# Tuning a minibinder against an RHS repeat protein

The target is an RHS repeat protein from Prevotellaceae, possibly just one domain of it. Its binding site is a tyrosine-rich surface of β-strands bordered by loops.

Target sequence: MKKLAIYTTSNGFTYDALGNVVTKQTANLKKEGKTINYEYDYGRLTAINYPDHPENNVKYHYGGINSSYNRIGRLMLREDGSGAIEYYYGKMGEVLKTVRTLIVPNQAVATYVTQWKYDSHNRLLEMIYPDEEKVTLSLPQHPFSPLFACAG

Starting binder sequence: GRISIRSRVLLDTVAHMIADQLVIDGEIEPDYILTLKDDPDNPDIVTAEVRANSAEGELRLDVTLTRN

Backbone model:
């Protein structure tokens, strides 16, 4: 097969030549002649645009060449309708701090800072938030997230 | 033992971190759905369910937070 897989009509998806999804069409969107649109920059997802609910648009911002906190080339900020998450990294690409901002209609904006510590095997040692008791997180079997990243 | 709002926000953040990295890596499609669900039998457990589409079909990823 020489052409890239264009199996999207049965599933309502279209793809670019690199295999990135660029549109999605639900049954309701098809009736309206609209699509959910996906934007990329240098092969990395930067935006998801919902035509009927633009308040729920997602934006991904990546660290540029002059970024601090080891964010060069890494996800720096995710924005959507619920608010935002900002990421700060260690030298091995592990997430050291997150800043979660929540925006709820008719409520004050709330910001939550979490600091993450890891042991010598790059496993999460503890989470620091000042007013909570200890909690345990159970993660998926193969976490390829920045939380477990060891490759730089 | 009730899970605090702060801990629910932590769970939400972790689930987004994992799902967004999978989206960026091309492992799942970008429009995943994240839902926080209380455990019906244990008030000290809450789960963030990520439902997404992958090349191999629909998948579900669970991130669980337990109050100790």
């Amino acid at each position: 097969m020489k052409k890239l897989a264009i199996y999207t009509t049965s599933n309502g998806f279209t793809y670019d030549a690199l295999g990135n999804v660029v549109t999605k069409q639900t049954a309701n969107l098809k009736k309206e002649g609209k699509t959910i649109n996906y934007e990329y920059d240098y092969g990395r997802l930067t935006a998801i645009n919902y035509p009927d609910h633009p308040e729920n648009n997602v934006k991904y911002h990546y660290g540029g060449i002059n970024s601090s906190y080891n964010r060069i080339g890494r996800l720096m900020l995710r924005e959507d309708g619920s608010g935002a998450i900002e990421y700060y990294y260690g030298k091995m690409g592990e997430v050291l701090k997150t800043v979660r901002t929540l925006i709820v209609p008719n409520q004050a904006v709330a910001t939550y800072v979490t600091q993450w510590k890891y042991d010598s095997h790059n496993r999460l040692l503890e989470m620091i938030y000042p007013d909570e008791e200890k909690v345990t997180l159970s993660l998926p079997q193969h976490p390829f997230s920045p939380l477990f990243a060891c490759a730089g | 033992g009730r899970i605090s709002i702060r801990s629910r926000v932590l769970l939400d953040t972790v689930a987004h971190m994992i799902a967004d990295q999978l989206v960026i890596d091309g492992e799942i499609e970008p429009d995943y759905i994240l839902t926080l669900k209380d455990d019906p039998d244990n008030p000290d457990i809450v789960t963030a369910e990520v439902r997404a589409n992958s090349a191999e079909g629909e998948l579900r990823l669970d991130v669980t937070l337990t109050r100790n």

The 68-residue binder lays its first helix across this surface, touches it with the following loop, and pairs its third strand with a target strand. All structures and binding effects here are computed estimates that await experimental testing. Each variant is built on the best design so far, called the baseline.

## V9L, V23A and N68Q

If you try these substitutions, what would you anticipate for binding?

Prediction: a decline. In the binder's helix, Leu9 loses valine's contact with target Arg100, while position 23 stays peripheral. Terminal Gln68 keeps the hydrogen bonds to target Lys134 and Thr136. The cost may lie in the helix, but no substitution is isolated.

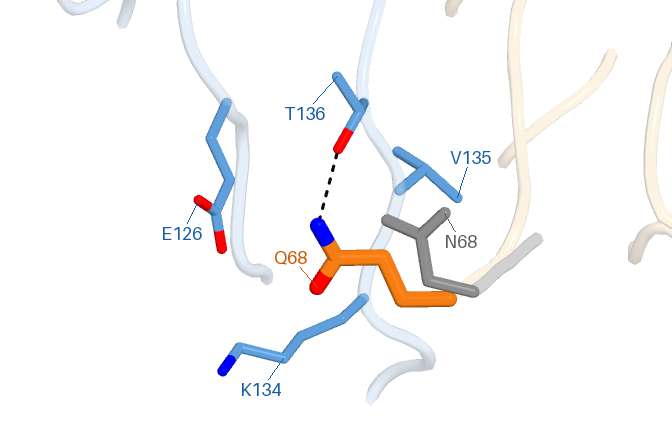
N68Q beside target Lys134 and Thr136, with the old side chain gray, the new one orange and target residues blue. Only one of the repeated predictions is pictured each time, with dashes for its possible hydrogen bonds; the text counts only contacts that most of the models share.

## R67K

Would this variant bind better or worse than the baseline?

Prediction: neither; about the same. On the binder's third strand, Lys67 gains a salt bridge to target Glu133. Contacts with target Glu132 disappear elsewhere, possibly offsetting it.

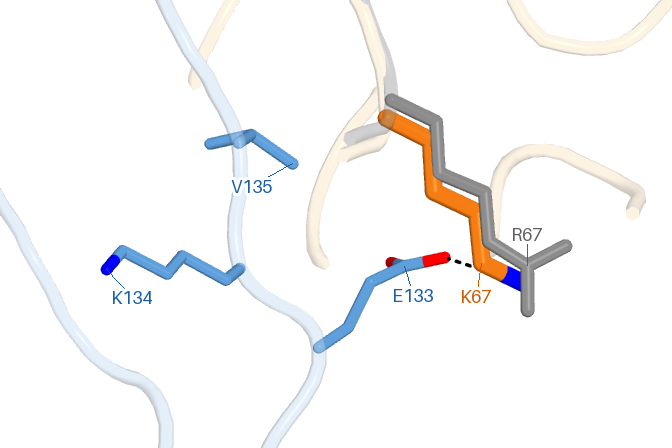
R67K beside target Glu133, Lys134 and Val135.

## Y32H

How does this variant bind compared with the baseline?

Prediction: much as the baseline does. Binder Tyr32 hydrogen-bonds from a loop to target Arg78, which the shorter histidine only grazes. That bond appears dispensable.

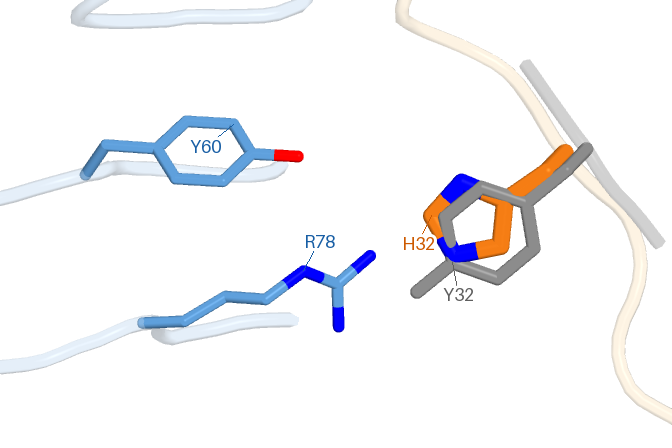
Y32H with target Tyr60 and Arg78.

## R6F, L61G and R67K

Should you expect these to boost binding?

Prediction: no, expect a decline. Binder Phe6 still lies against target Tyr112 and Tyr129 but cannot make arginine's hydrogen bonds to Val113 and Thr114. Binder Gly61 gives up leucine's contact with target Pro140. Since R67K alone is predicted to be neutral, these two are the likelier causes.

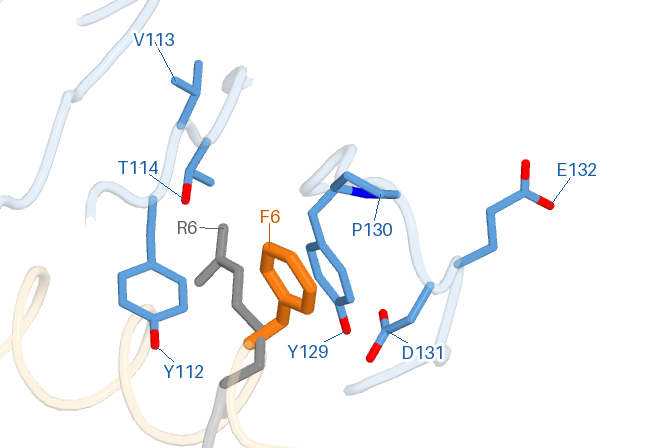
R6F among target Tyr112, Thr114 and Tyr129.

## M17F

What does this substitution do to complex formation?

Prediction: complex formation is favored. From the binder's helix, Phe17 keeps methionine's contacts with target Tyr87, Val95 and Leu147 and adds Tyr89 and Trp116. The broad, rigid ring probably fills this hydrophobic pocket more completely. This variant becomes the baseline.

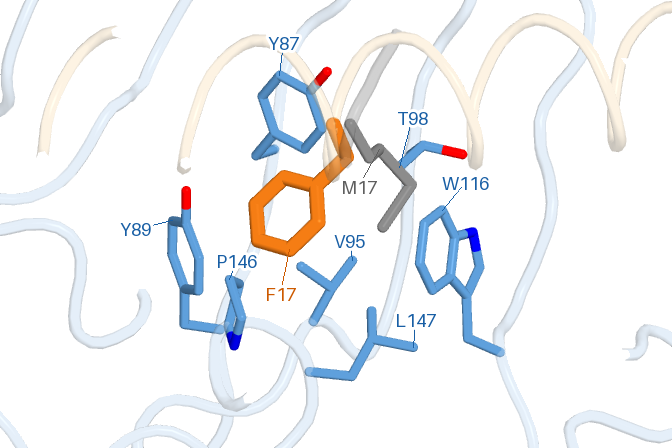
M17F among target Tyr87, Tyr89, Val95 and Trp116.

## S4A, D12N and L65V

Is binding better after these, or not?

Prediction: no, far worse. The variant has no reliable bound arrangement. In the baseline, binder Ser4 hydrogen-bonds to target Glu133, Asp12 pairs with target Arg100, and Leu65 rests on target Val135 and Leu137. Removing a hydroxyl, a charge and some bulk together may be too much.

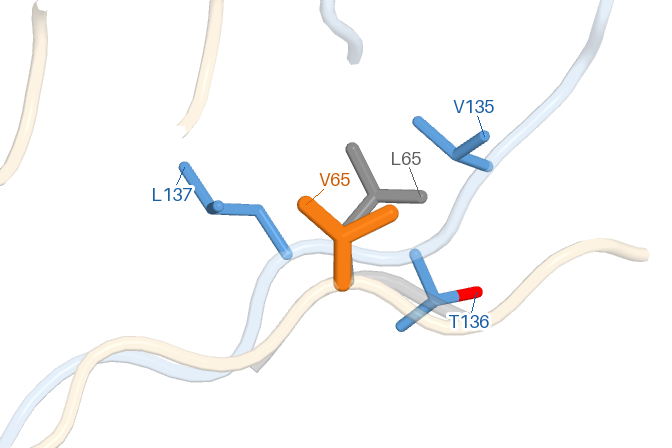
L65V beside target Val135, Thr136 and Leu137.

## R6E, L10K, H16N and N68H

What would you anticipate from trying these four?

Prediction: a large decline. Binder Glu6 loses arginine's salt bridge to target Glu132 and sits near negatively charged Asp131. Binder Lys10 brings a charge against target Met127 and loses the Leu137 contact. Binder positions 16 and 68 keep their partners, so the first two substitutions look more suspect.

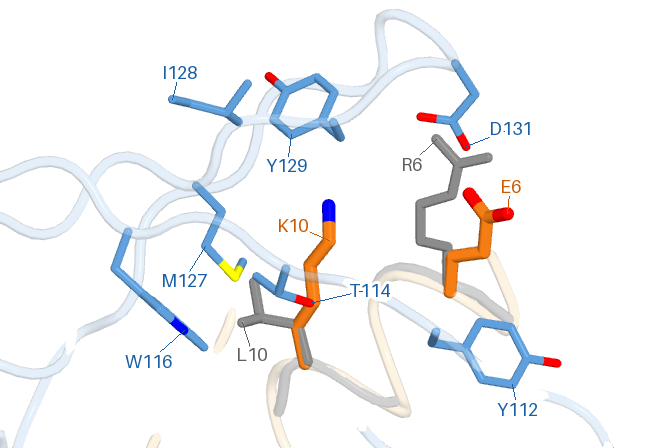
L10K and R6E with target Tyr112, Met127 and Asp131.

## S4A

Would the S4A variant bind the target better or worse than the baseline?

Prediction: worse than the baseline. Binder Ser4, just before the helix, hydrogen-bonds to target Glu133 through both backbone and side chain. Alanine makes no lasting contact, suggesting that the hydroxyl helps secure this end.

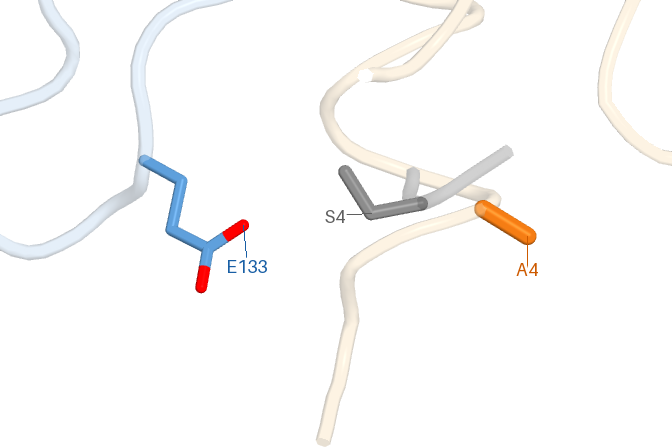
S4A with target Glu133.

## S4R, Q21F and P30V

How does this variant's binding compare with the baseline's?

Prediction: it binds far more weakly. With no dependable placement, only the old contacts offer clues. Binder Ser4 bonds to target Glu133, Gln21 touches target Pro146, and loop residue Pro30 nestles among target Val21, Tyr38, Leu45 and Ile48. Disturbing any of these could contribute.

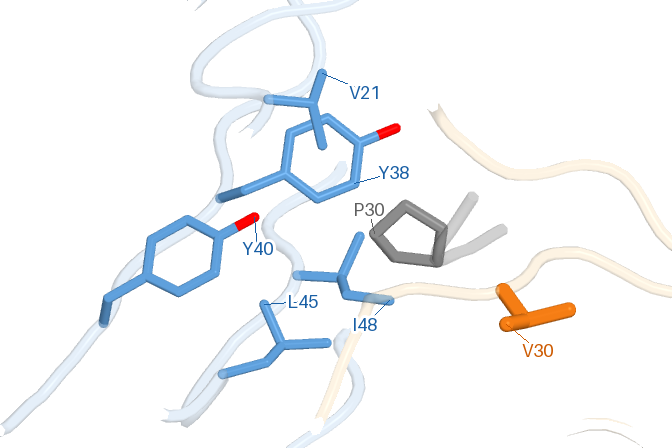
P30V overlaid on the baseline's pose, with target Val21, Tyr38 and Leu45.

## D12L, I18M, E29L and L61Y

Is a boost in binding likely here?

Prediction: no, expect little change. Binder Leu12 forfeits the salt bridge to target Arg100. Meanwhile, binder Met18, Leu29 and Tyr61 add packing against target Pro140, Val21 and Pro143, respectively, which may compensate.

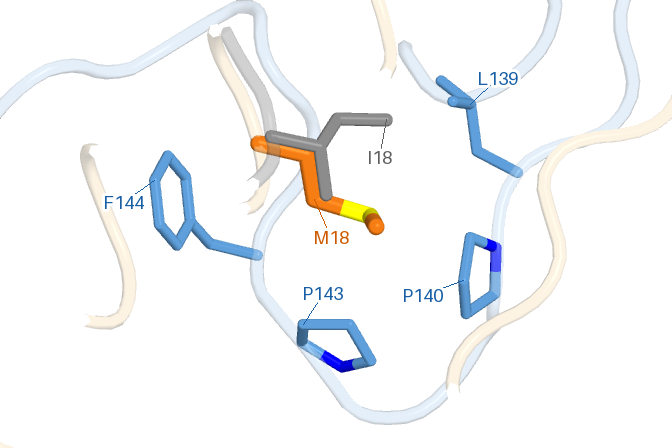
I18M near target Leu139 and Pro140.

## T64V

How does this affect complex formation?

Prediction: it is essentially unaffected. Binder position 64 pairs with target Ser138 through the backbone, a bond that the similarly shaped valine preserves.

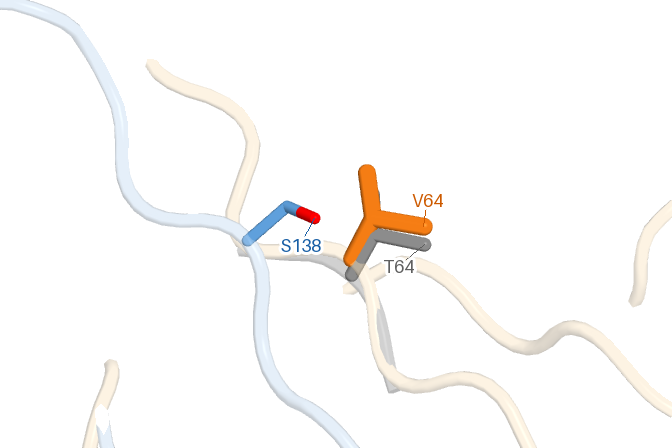
T64V opposite target Ser138.

## L10E, V14T and N68T

Is binding better after this combination?

Prediction: no, much worse. No convincing complex emerges. In the baseline's helix, Leu10 touches target Met127 and Leu137, and Val14 meets target Trp116. Making both polar may spoil that packing, although the terminal substitution could also matter.

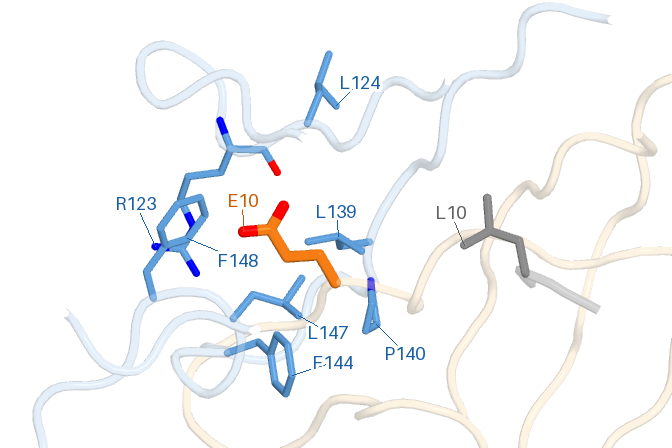
L10E overlaid on the baseline's pose, with target Leu124, Leu139 and Phe144.

## R67G

If you try glycine here, what happens to binding?

Prediction: essentially no change. Binder Arg67 packs against target Glu133 and forms a salt bridge with it, and glycine does neither. As with R67K, this side chain seems to matter little.

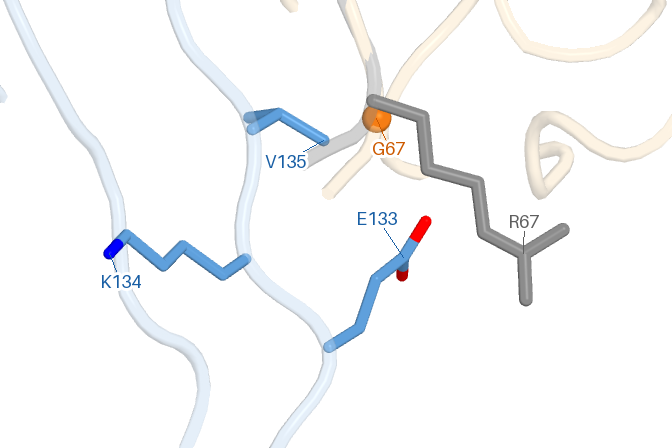
R67G beside target Glu133, Lys134 and Val135.

## D12R

Would this variant bind better or worse?

Prediction: worse. Binder Asp12 forms a salt bridge with target Arg100, whereas Arg12 finds no steady partner. Leucine is tolerated here alongside other substitutions, so placing like charges together may add to the cost of losing the bridge.

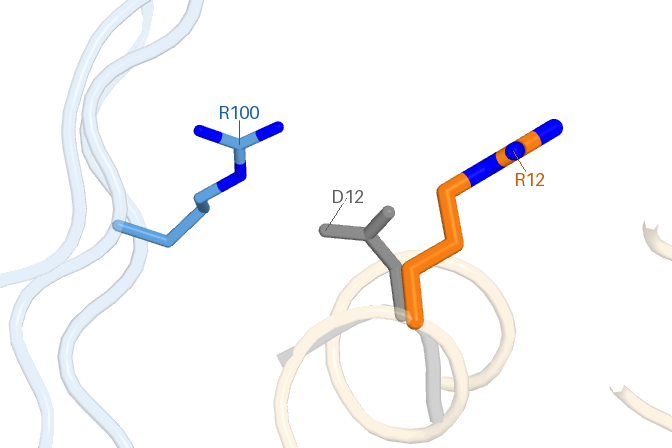
D12R with target Arg100.

## V14S, H16Y and T66F

How does this trio bind relative to the baseline?

Prediction: much more weakly. Its position on the target is uncertain. Originally, binder Val14 and His16 rest on target Trp116 and Ile85, while binder Thr66 pairs with target Thr136 through the backbone. A polar residue at position 14 is again a plausible, unproven cause.

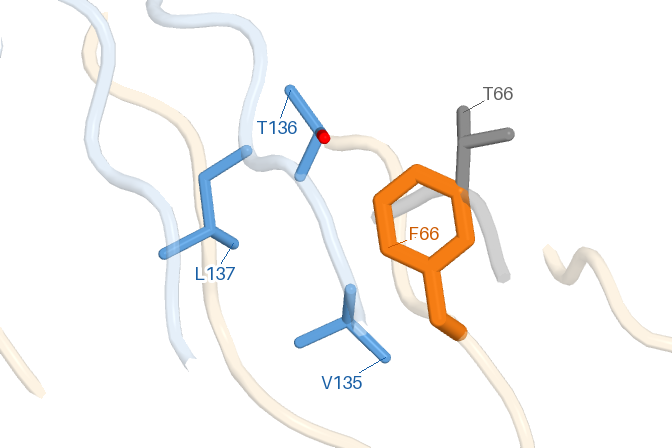
T66F overlaid on the baseline's pose, with target Val135, Thr136 and Leu137.

## I5E, L10F and I45T

Should you expect these to strengthen binding?

Prediction: yes, a boost is likely. Binder Phe10 trades target Met127 for Trp116 and Leu124, keeping Thr114 and Leu137. Binder position 5 only brushes the target and position 45 makes no steady contact, so the ring is the likeliest contributor, though untested alone. All three join the baseline.

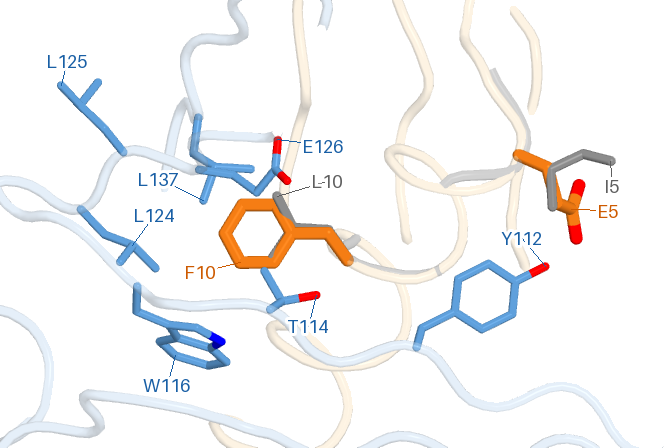
L10F and I5E with target Tyr112, Trp116 and Leu124.

## V9R, F17Q, L34F and T66I

What happens to complex formation with these four?

Prediction: it is strongly disfavored. The binder cannot be placed with confidence. F17Q removes the ring from the pocket at target Tyr87, and V9R puts a positive charge where valine touches target Arg100. Either could hurt, and the two strand substitutions cannot be excluded.

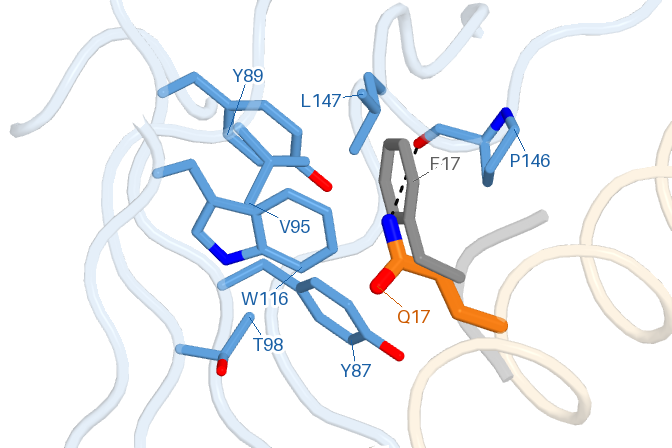
F17Q with target Tyr87, Tyr89 and Val95.

## F10D, H16R, E29R and E56G

Is binding better after these substitutions, or not?

Prediction: better, yes. Binder Asp10 exchanges some hydrophobic packing for hydrogen bonds to target Thr114 and Tyr129. Binder Arg29 keeps target Phe13, adds Val21 and hydrogen-bonds to Tyr15. These gains may outweigh placing binder Arg16 near the like charges of target Arg78 and Arg100. Binder Gly56 makes no lasting contact. All four carry forward, with their separate effects unresolved.

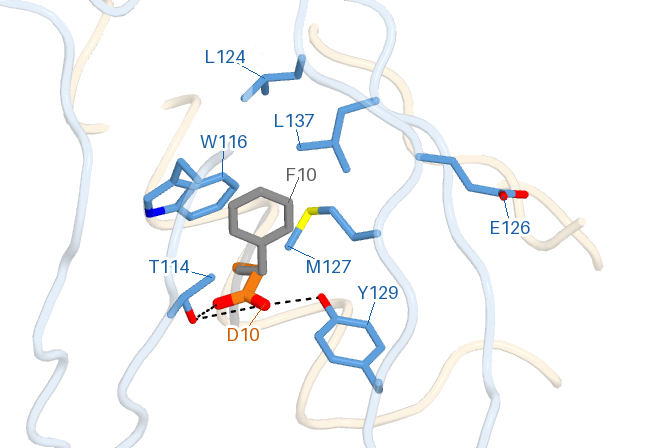
F10D among target Thr114, Trp116 and Tyr129.

## What this target wants from a binder

The best design carries I5E, L10D, H16R, M17F, E29R, I45T and E56G. It is predicted to bind far better than the start, with a confidently modelled interface.

Final sequence: GRISERSRVDLDTVARFIADQLVIDGEIRPDYILTLKDDPDNPDTVTAEVRANSAGGELRLDVTLTRN

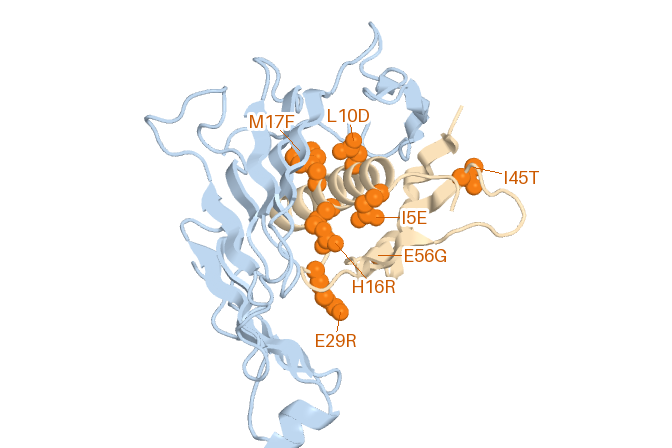
The final complex, with the target pale blue, the binder pale orange and substituted side chains as orange spheres.

The predictions favor a binder helix with an aromatic ring at position 17, the only gain traced to a single substitution. Hydrophobic Val9 and Val14 accompany it. Ser4 hydrogen-bonding to target Glu133 is preferred over alanine, and Asp12 facing target Arg100 over arginine. Binder Arg6 and Pro30 also look worth keeping, though that evidence comes from combined substitutions.

Binder position 10 follows no simple polarity rule. Phenylalanine and aspartate both appear in variants predicted to improve, while lysine and glutamate appear in much poorer ones, so reach and accompanying substitutions may matter more than charge.

The binder's third strand and tail pair through the backbone at positions 64, 66 and 68, with side-chain changes tolerated at 64 and 67. The predictions discourage a positive charge at 12 and, more tentatively, a negative charge at 6 or polar residues at 14 and 17.